# Side-chain substitutions in a minibinder against ribonuclease VapC

The target was the bacterial ribonuclease VapC.

Target sequence: MILVDANVLLYAYYPRSDRHERCREWVERAFSGATPVWLAWSTILAFIRIGTNGRVFEAPLRADEAQAIVSTWLEAPAVGWLNPGERYWSILQELLQAAQVAGPLVMDAALAALALEHGAAVCTTDRDFLRFPGVRLVDPTVF

Starting binder sequence: FREPYERAVREVEEALRRGERDEYFREALRALERMIERREVKRHPYLQYELIKVALQIKRRLAQ

Predicted structure:
Amino acid sequence: MILVDANVLLYAYYPRSDRHERCREWVERAFSGATPVWLAWSTILAFIRIGTNGRVFEAPLRADEAQAIVSTWLEAPAVGWLNPGERYWSILQELLQAAQVAGPLVMDAALAALALEHGAAVCTTDRDFLRFPGVRLVDPTVF
Amino acid sequence: FREPYERAVREVEEALRRGERDEYFREALRALERMIERREVKRHPYLQYELIKVALQIKRRLAQ
């Protein structure tokens, strides 16, 4: 069970990144495969917010382009959604305390807690996820 | 399987660069919209988006 981080999706849809080709290949295989892959709604919101930001990207996605991409994911049979359950807050609190998380890293902790609650690995290029105890990682550039 | 769709994308991109009549783009848009809705294309979100992207470019061109 694999939960996909926003940075993998951003690299897959932004051709000028040095990790584009590896992340594109990973996304194409995972999103069209027989085994489901999973997204959080917070990841979708991060994709739209960051992907349309001209301060982050020289040629950001247009708003309609970002929305169209998300719609292709929602229509894909191999792509599913994970939501917080009953244990989510207690798991998240433990991660926030254990890694002394504040500010921007809260969103990484949120995804890590969702992965721990569902027994999923996180697909990400961001090694900062190693700070969260018990989280398993998948590096899309190595698969 | 992917080659006909990838060729359609390339042909539309070339047409957008060189300029074509509006009738060409209306016909191309109709063809792209059929491709986008095919079950085999919906199983491949990245490819589906490549088709949608050029369809959006055509719509912007025709709105000028």

Every structure and outcome described here was a computer prediction, not a laboratory measurement.

## 1. Y46->F

Y46, in helix 4 of the binder, lay against target Y13, R24 and E28 and hydrogen-bonded to the backbone of target A12. With Y46->F, predicted affinity fell.

The phenylalanine reached the same residues plus target V27, but could not form the hydrogen bond. Binder P45 also lost contact with target T72 and A76, so the hydroxyl may have helped seat the helix in this sequence. The starting design remained the parent sequence.

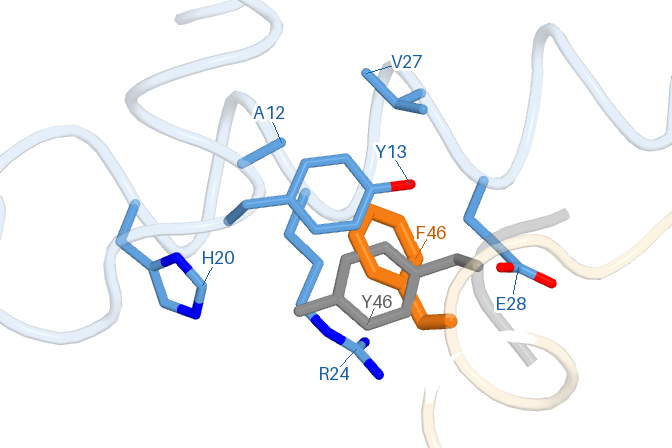
Y46->F, with the old side chain in gray, the new one in orange, and target residues including A12, Y13 and R24 in blue. The close-ups each come from a single predicted structure, whose polar contacts are dashed; the text counts only contacts that most of the models share.

## 2. H44->Y, Y46->F and E50->D

This variant combined Y46->F with H44->Y, at a loop residue touching target S32, and E50->D, at a helix 4 residue with no consistent target contact. Predicted affinity rose, and the variant became the parent sequence.

Y44 stayed against target S32, now joined by binder R43. F46 contacted target A12, Y13, R24, V27 and E28, while D50 found no lasting partner. Since Y46->F alone had been unfavorable, its effect probably depended on its neighbors, but no single substitution could be credited.

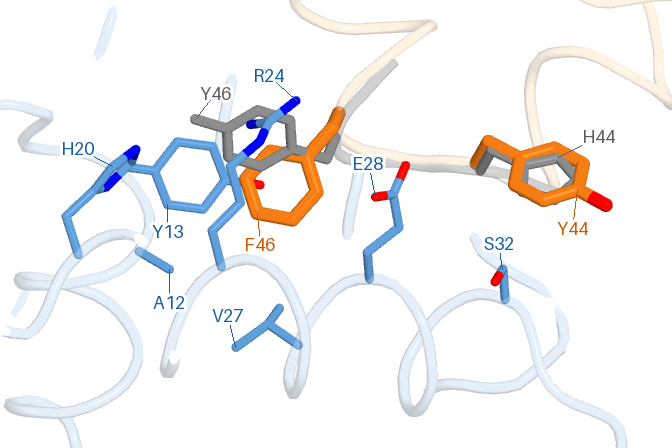
Y46->F and H44->Y, with target A12, Y13, R24, V27, E28 and S32.

## 3. Q48->H

Binder Q48, in helix 4, rested on target T72 and hydrogen-bonded to target E75. Q48->H was predicted to improve binding.

Histidine kept the T72 contact and gave up the hydrogen bond, while binder K42 in helix 3 gained a salt bridge to E75. The ring may have covered T72 while leaving the carboxylate available to the lysine. The parent sequence now carried H44->Y, Y46->F, Q48->H and E50->D.

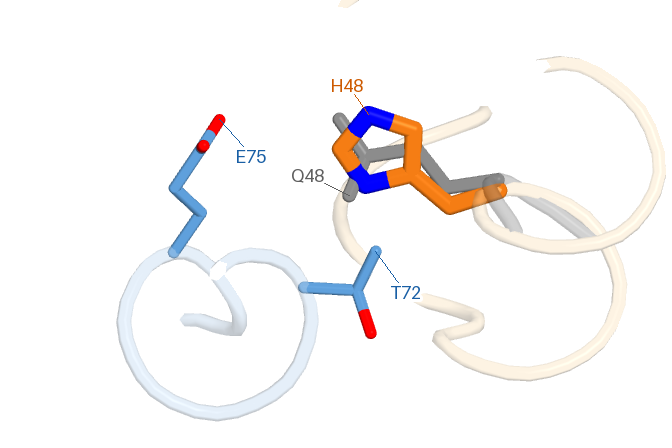
Q48->H beside target T72 and E75.

## 4. F46->G

F46->G removed the binder ring that lay among target A12, Y13, R24, V27 and E28. Predicted affinity fell sharply, and F46 was retained.

The variant could not be placed reliably on the target. Glycine probably left a largely nonpolar patch uncovered, and its flexibility may also have weakened helix 4.

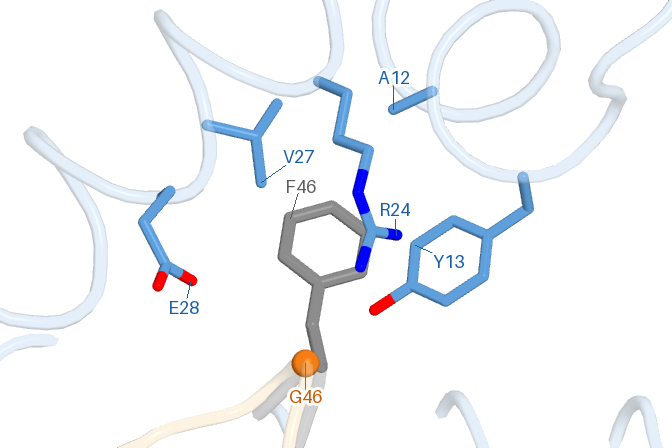
F46->G overlaid on the parent's pose, with target A12, Y13, R24, V27 and E28.

## 5. H48->N, L56->N and R60->A

Three helix 4 residues changed together. H48 had touched target T72, L56 had touched target D64, and R60 had formed salt bridges with target D64 and E65 while lying against R62. The combination was predicted to impair binding severely and was discarded.

N48 contacted T72 and hydrogen-bonded to target E75, but the bridge from binder K42 to E75 disappeared, as did the contact of binder Y49 with E65. Neither N56 nor A60 held a regular contact. Releasing this end of the helix plausibly contributed, although the three effects could not be separated.

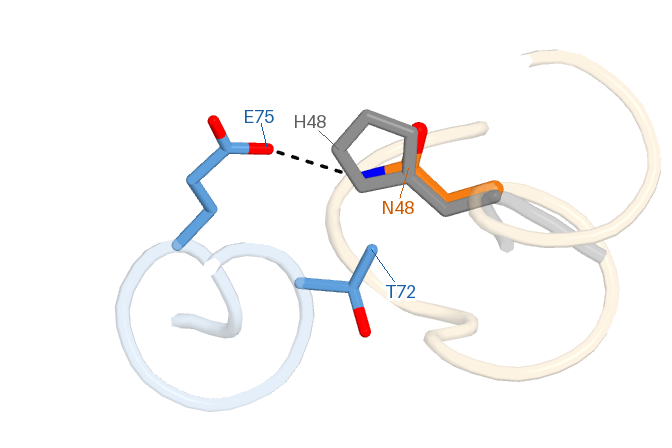
H48->N beside target T72 and E75.

## 6. Y44->S

Y44->S shortened the binder loop residue that leaned on target S32. Predicted affinity fell, so the parent sequence kept its tyrosine.

Serine only grazed target E28 and S32. Neighboring binder R43 rearranged its contacts with S32 and reached target P77. A large ring seemed to fill this part of the interface better than a small polar group.

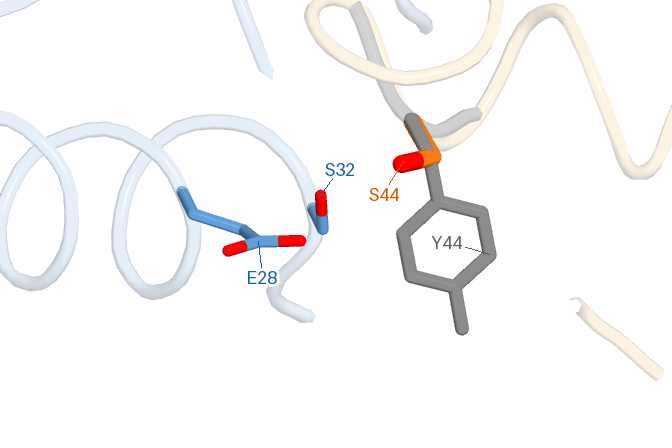
Y44->S near target E28 and S32.

## 7. Y44->L, F46->L and Y49->D

This variant replaced three binder aromatics: Y44 at target S32, F46 at the patch around target Y13 and V27, and Y49, in helix 4, at target E65, A68 and I69. A large fall in predicted affinity followed, and none of the substitutions was kept.

No dependable bound arrangement emerged. The leucines offered less surface than the rings, and aspartate would have brought a negative charge near E65. Any of these changes could have contributed.

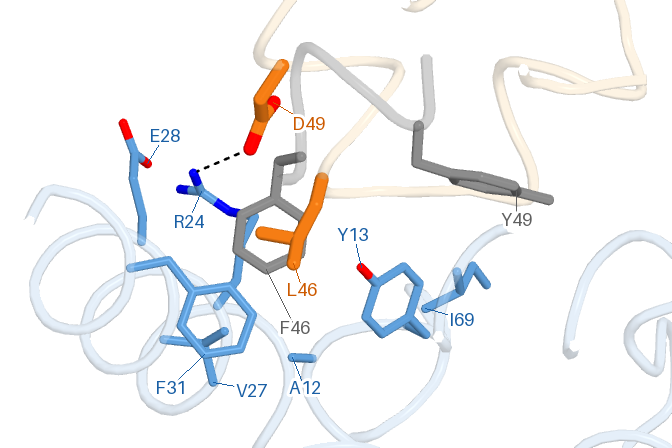
F46->L and Y49->D, with target residues including Y13, V27, F31 and I69.

## 8. P45->Y

Binder P45, at the start of helix 4, nestled against target F31, T72 and A76. P45->Y was predicted to impair binding greatly, and proline stayed.

The position of the binder became uncertain. Proline is compact and suits the first turn of a helix, whereas tyrosine was probably too bulky where the two proteins approached so closely.

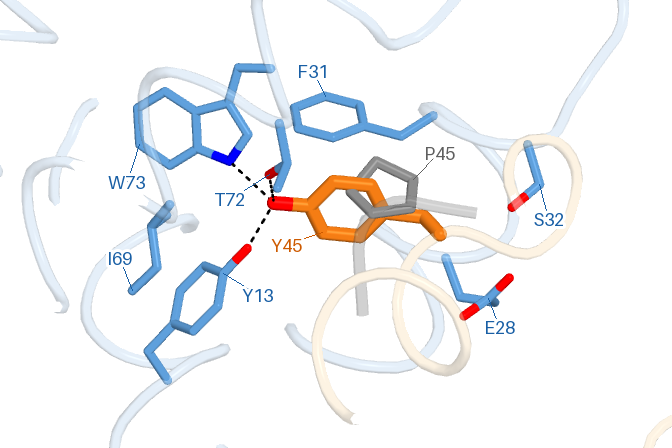
P45->Y among target residues including F31, I69, T72 and W73.

## 9. F46->Y

F46->Y restored the starting residue where the binder met target A12, Y13, R24, V27 and E28. Predicted affinity fell, leaving the parent sequence unchanged.

The tyrosine touched Y13, R24, V27 and E28, but lost A12 and did not recover its original hydrogen bond. Burying a hydroxyl without a partner is costly, which could explain why tyrosine was preferred in the starting design and phenylalanine here.

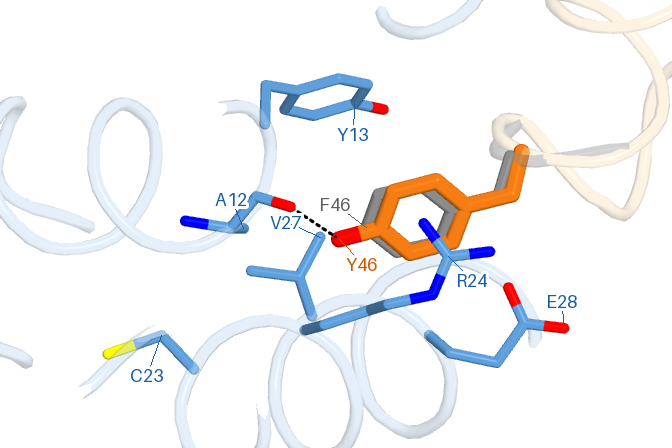
F46->Y with target A12, Y13, C23, R24, V27 and E28.

## 10. Y49->N

The ring of binder Y49 spanned target E65, A68 and I69. With Y49->N, predicted affinity fell steeply, and the substitution was dropped.

Asparagine reached only I69. Its short, polar side chain was probably a poor cover for the small hydrophobic surface on this target helix.

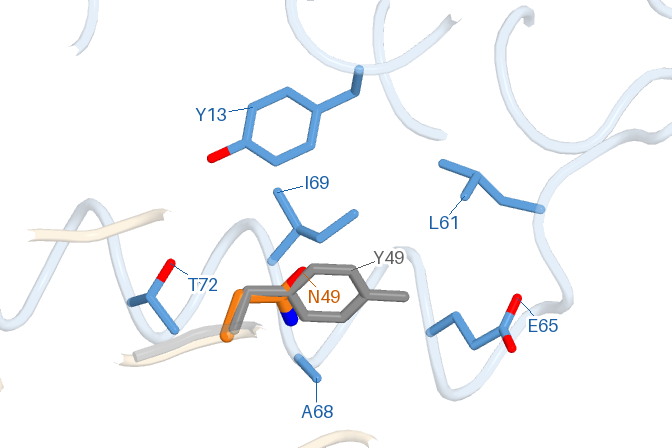
Y49->N with target residues including E65, A68 and I69.

## 11. K53->Q

Binder K53, in helix 4, made only glancing contact with target E65. K53->Q was predicted to impair binding strongly, so lysine was retained.

Glutamine gained a hydrogen bond to E65, so the contacts alone did not explain the loss. One possibility was that the positive charge of lysine had attracted this acidic region without close contact.

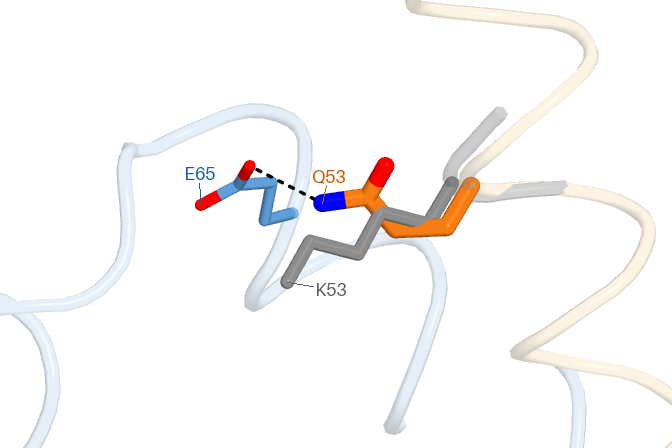
K53->Q beside target E65.

## 12. H48->T

H48->T replaced the binder ring resting on target T72 with a short, branched side chain. Predicted affinity fell by a wide margin, and histidine stayed.

Threonine still touched T72, but binder P45 lost target T72 and A76, and binder Y49 lost target A68. Binder E37 also came near the like-charged target E75. Despite added contacts from binder K42 and R43, the helix appeared less well seated, perhaps because beta-branched residues fit helices poorly.

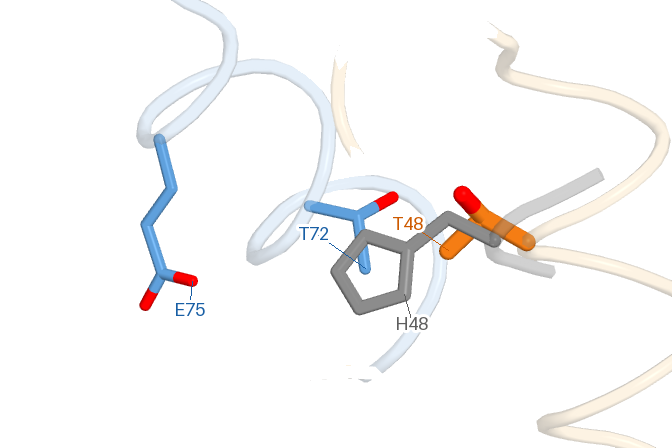
H48->T beside target T72 and E75.

## 13. R60->D

Binder R60 paired with target D64 and E65 but also lay close to the positive target R62. The charge reversal R60->D was predicted to impair binding and was not adopted.

Aspartate formed a salt bridge with R62 and gave up those to the acidic residues. Matching D64 and E65 apparently mattered more than relieving the repulsion from R62.

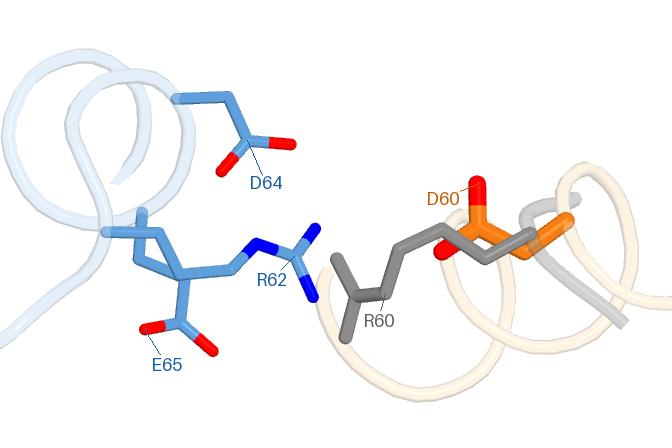
R60->D with target R62, D64 and E65.

## 14. F46->Y, H48->R and Q57->E

In helix 4 of the parent sequence, F46 covered the patch around target A12 and V27, H48 touched target T72, and Q57 had no persistent partner. When all three were substituted, predicted affinity fell sharply, and the variant was set aside.

Y46 hydrogen-bonded to the A12 backbone but lost V27, and binder Y49 gained target Y13. R48 kept T72 and formed a salt bridge to target E75, while binder K42 lost its own. The new bridge may thus have merely replaced an existing one, and E57 added negative charge to a helix facing acidic residues. The individual effects remained unresolved.

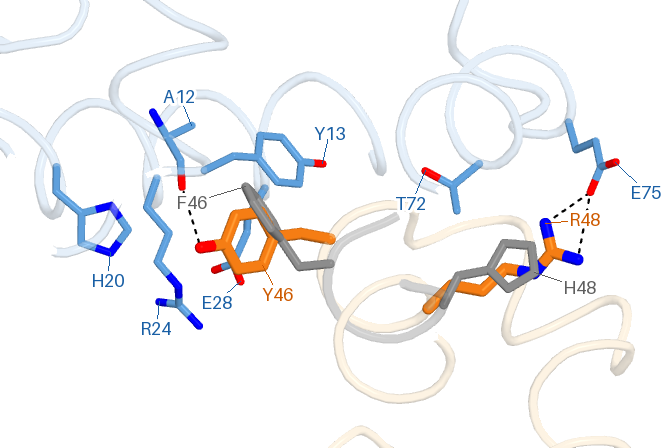
F46->Y and H48->R, with target residues including A12, Y13, T72 and E75.

## 15. P45->W

P45->W put the largest side chain where the binder's proline met target F31, T72 and A76. It was predicted to impair binding severely and was not carried forward.

As with tyrosine, no trustworthy placement was found, supporting the inference that this site had little room for an aromatic ring.

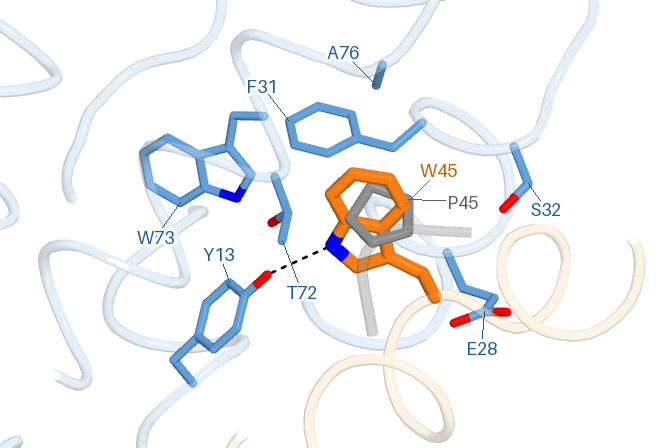
P45->W among target residues including F31, T72, W73 and A76.

## 16. D50->N

Binder D50 only brushed target R24, and D50->N removed its charge while preserving its shape. Predicted affinity was essentially unchanged, and the parent sequence was kept.

Asparagine made no sustained target contact, suggesting that the charge at this position contributed little.

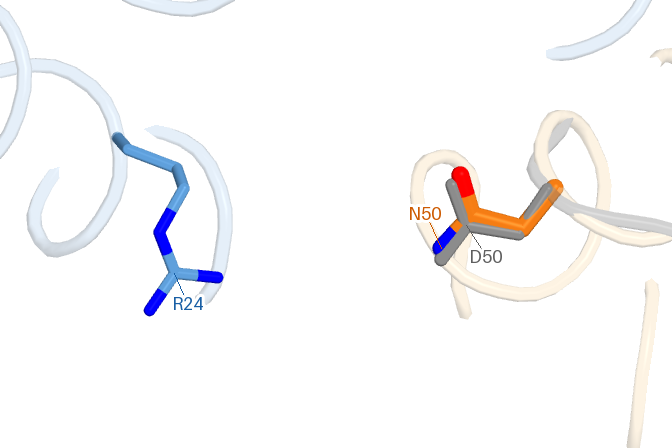
D50->N near target R24.

## The final design and what the target wants

The best design was variant 3, carrying H44->Y, Y46->F, Q48->H and E50->D. Its interface was modelled with confidence, and its predicted affinity was far above that of the start.

Final binder sequence: FREPYERAVREVEEALRRGERDEYFREALRALERMIERREVKRYPFLHYDLIKVALQIKRRLAQ

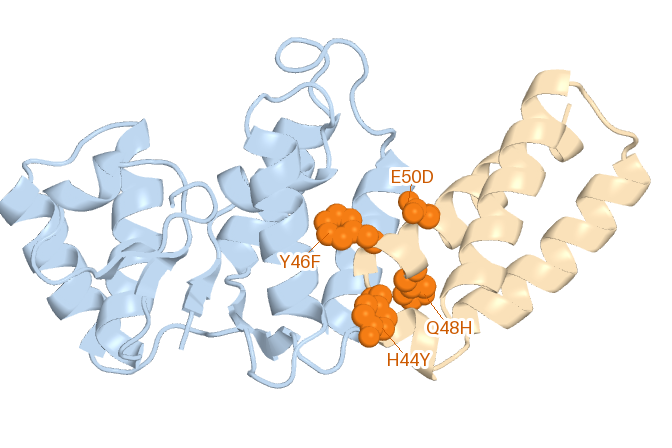
The final complex, with the target in pale blue, the binder in pale orange and the substituted side chains as orange spheres.

The predictions favored an interface built on binder helix 4 and the preceding loop. At its center were a compact proline at 45 against target F31, T72 and A76, an aromatic ring at 46 against the target's Y13 and V27 patch, and tyrosine at 49 across target A68 and I69. Phenylalanine suited position 46 in the final sequence, although tyrosine had done better in the starting one. A large ring was preferred at 44, beside target S32, and histidine at 48, where it touched T72 while binder K42 paired with target E75. Farther along, positive side chains were favored at 53 and 60, facing target D64 and E65.

The changes predicted to be worth avoiding were bulky aromatics at 45, small residues at 44, 46 or 49, threonine at 48, and loss of positive charge at 53 or 60. Position 50 tolerated a neutral amide. A new hydrogen bond or salt bridge did not by itself raise predicted affinity, and had to be weighed against the contacts and charge given up for it.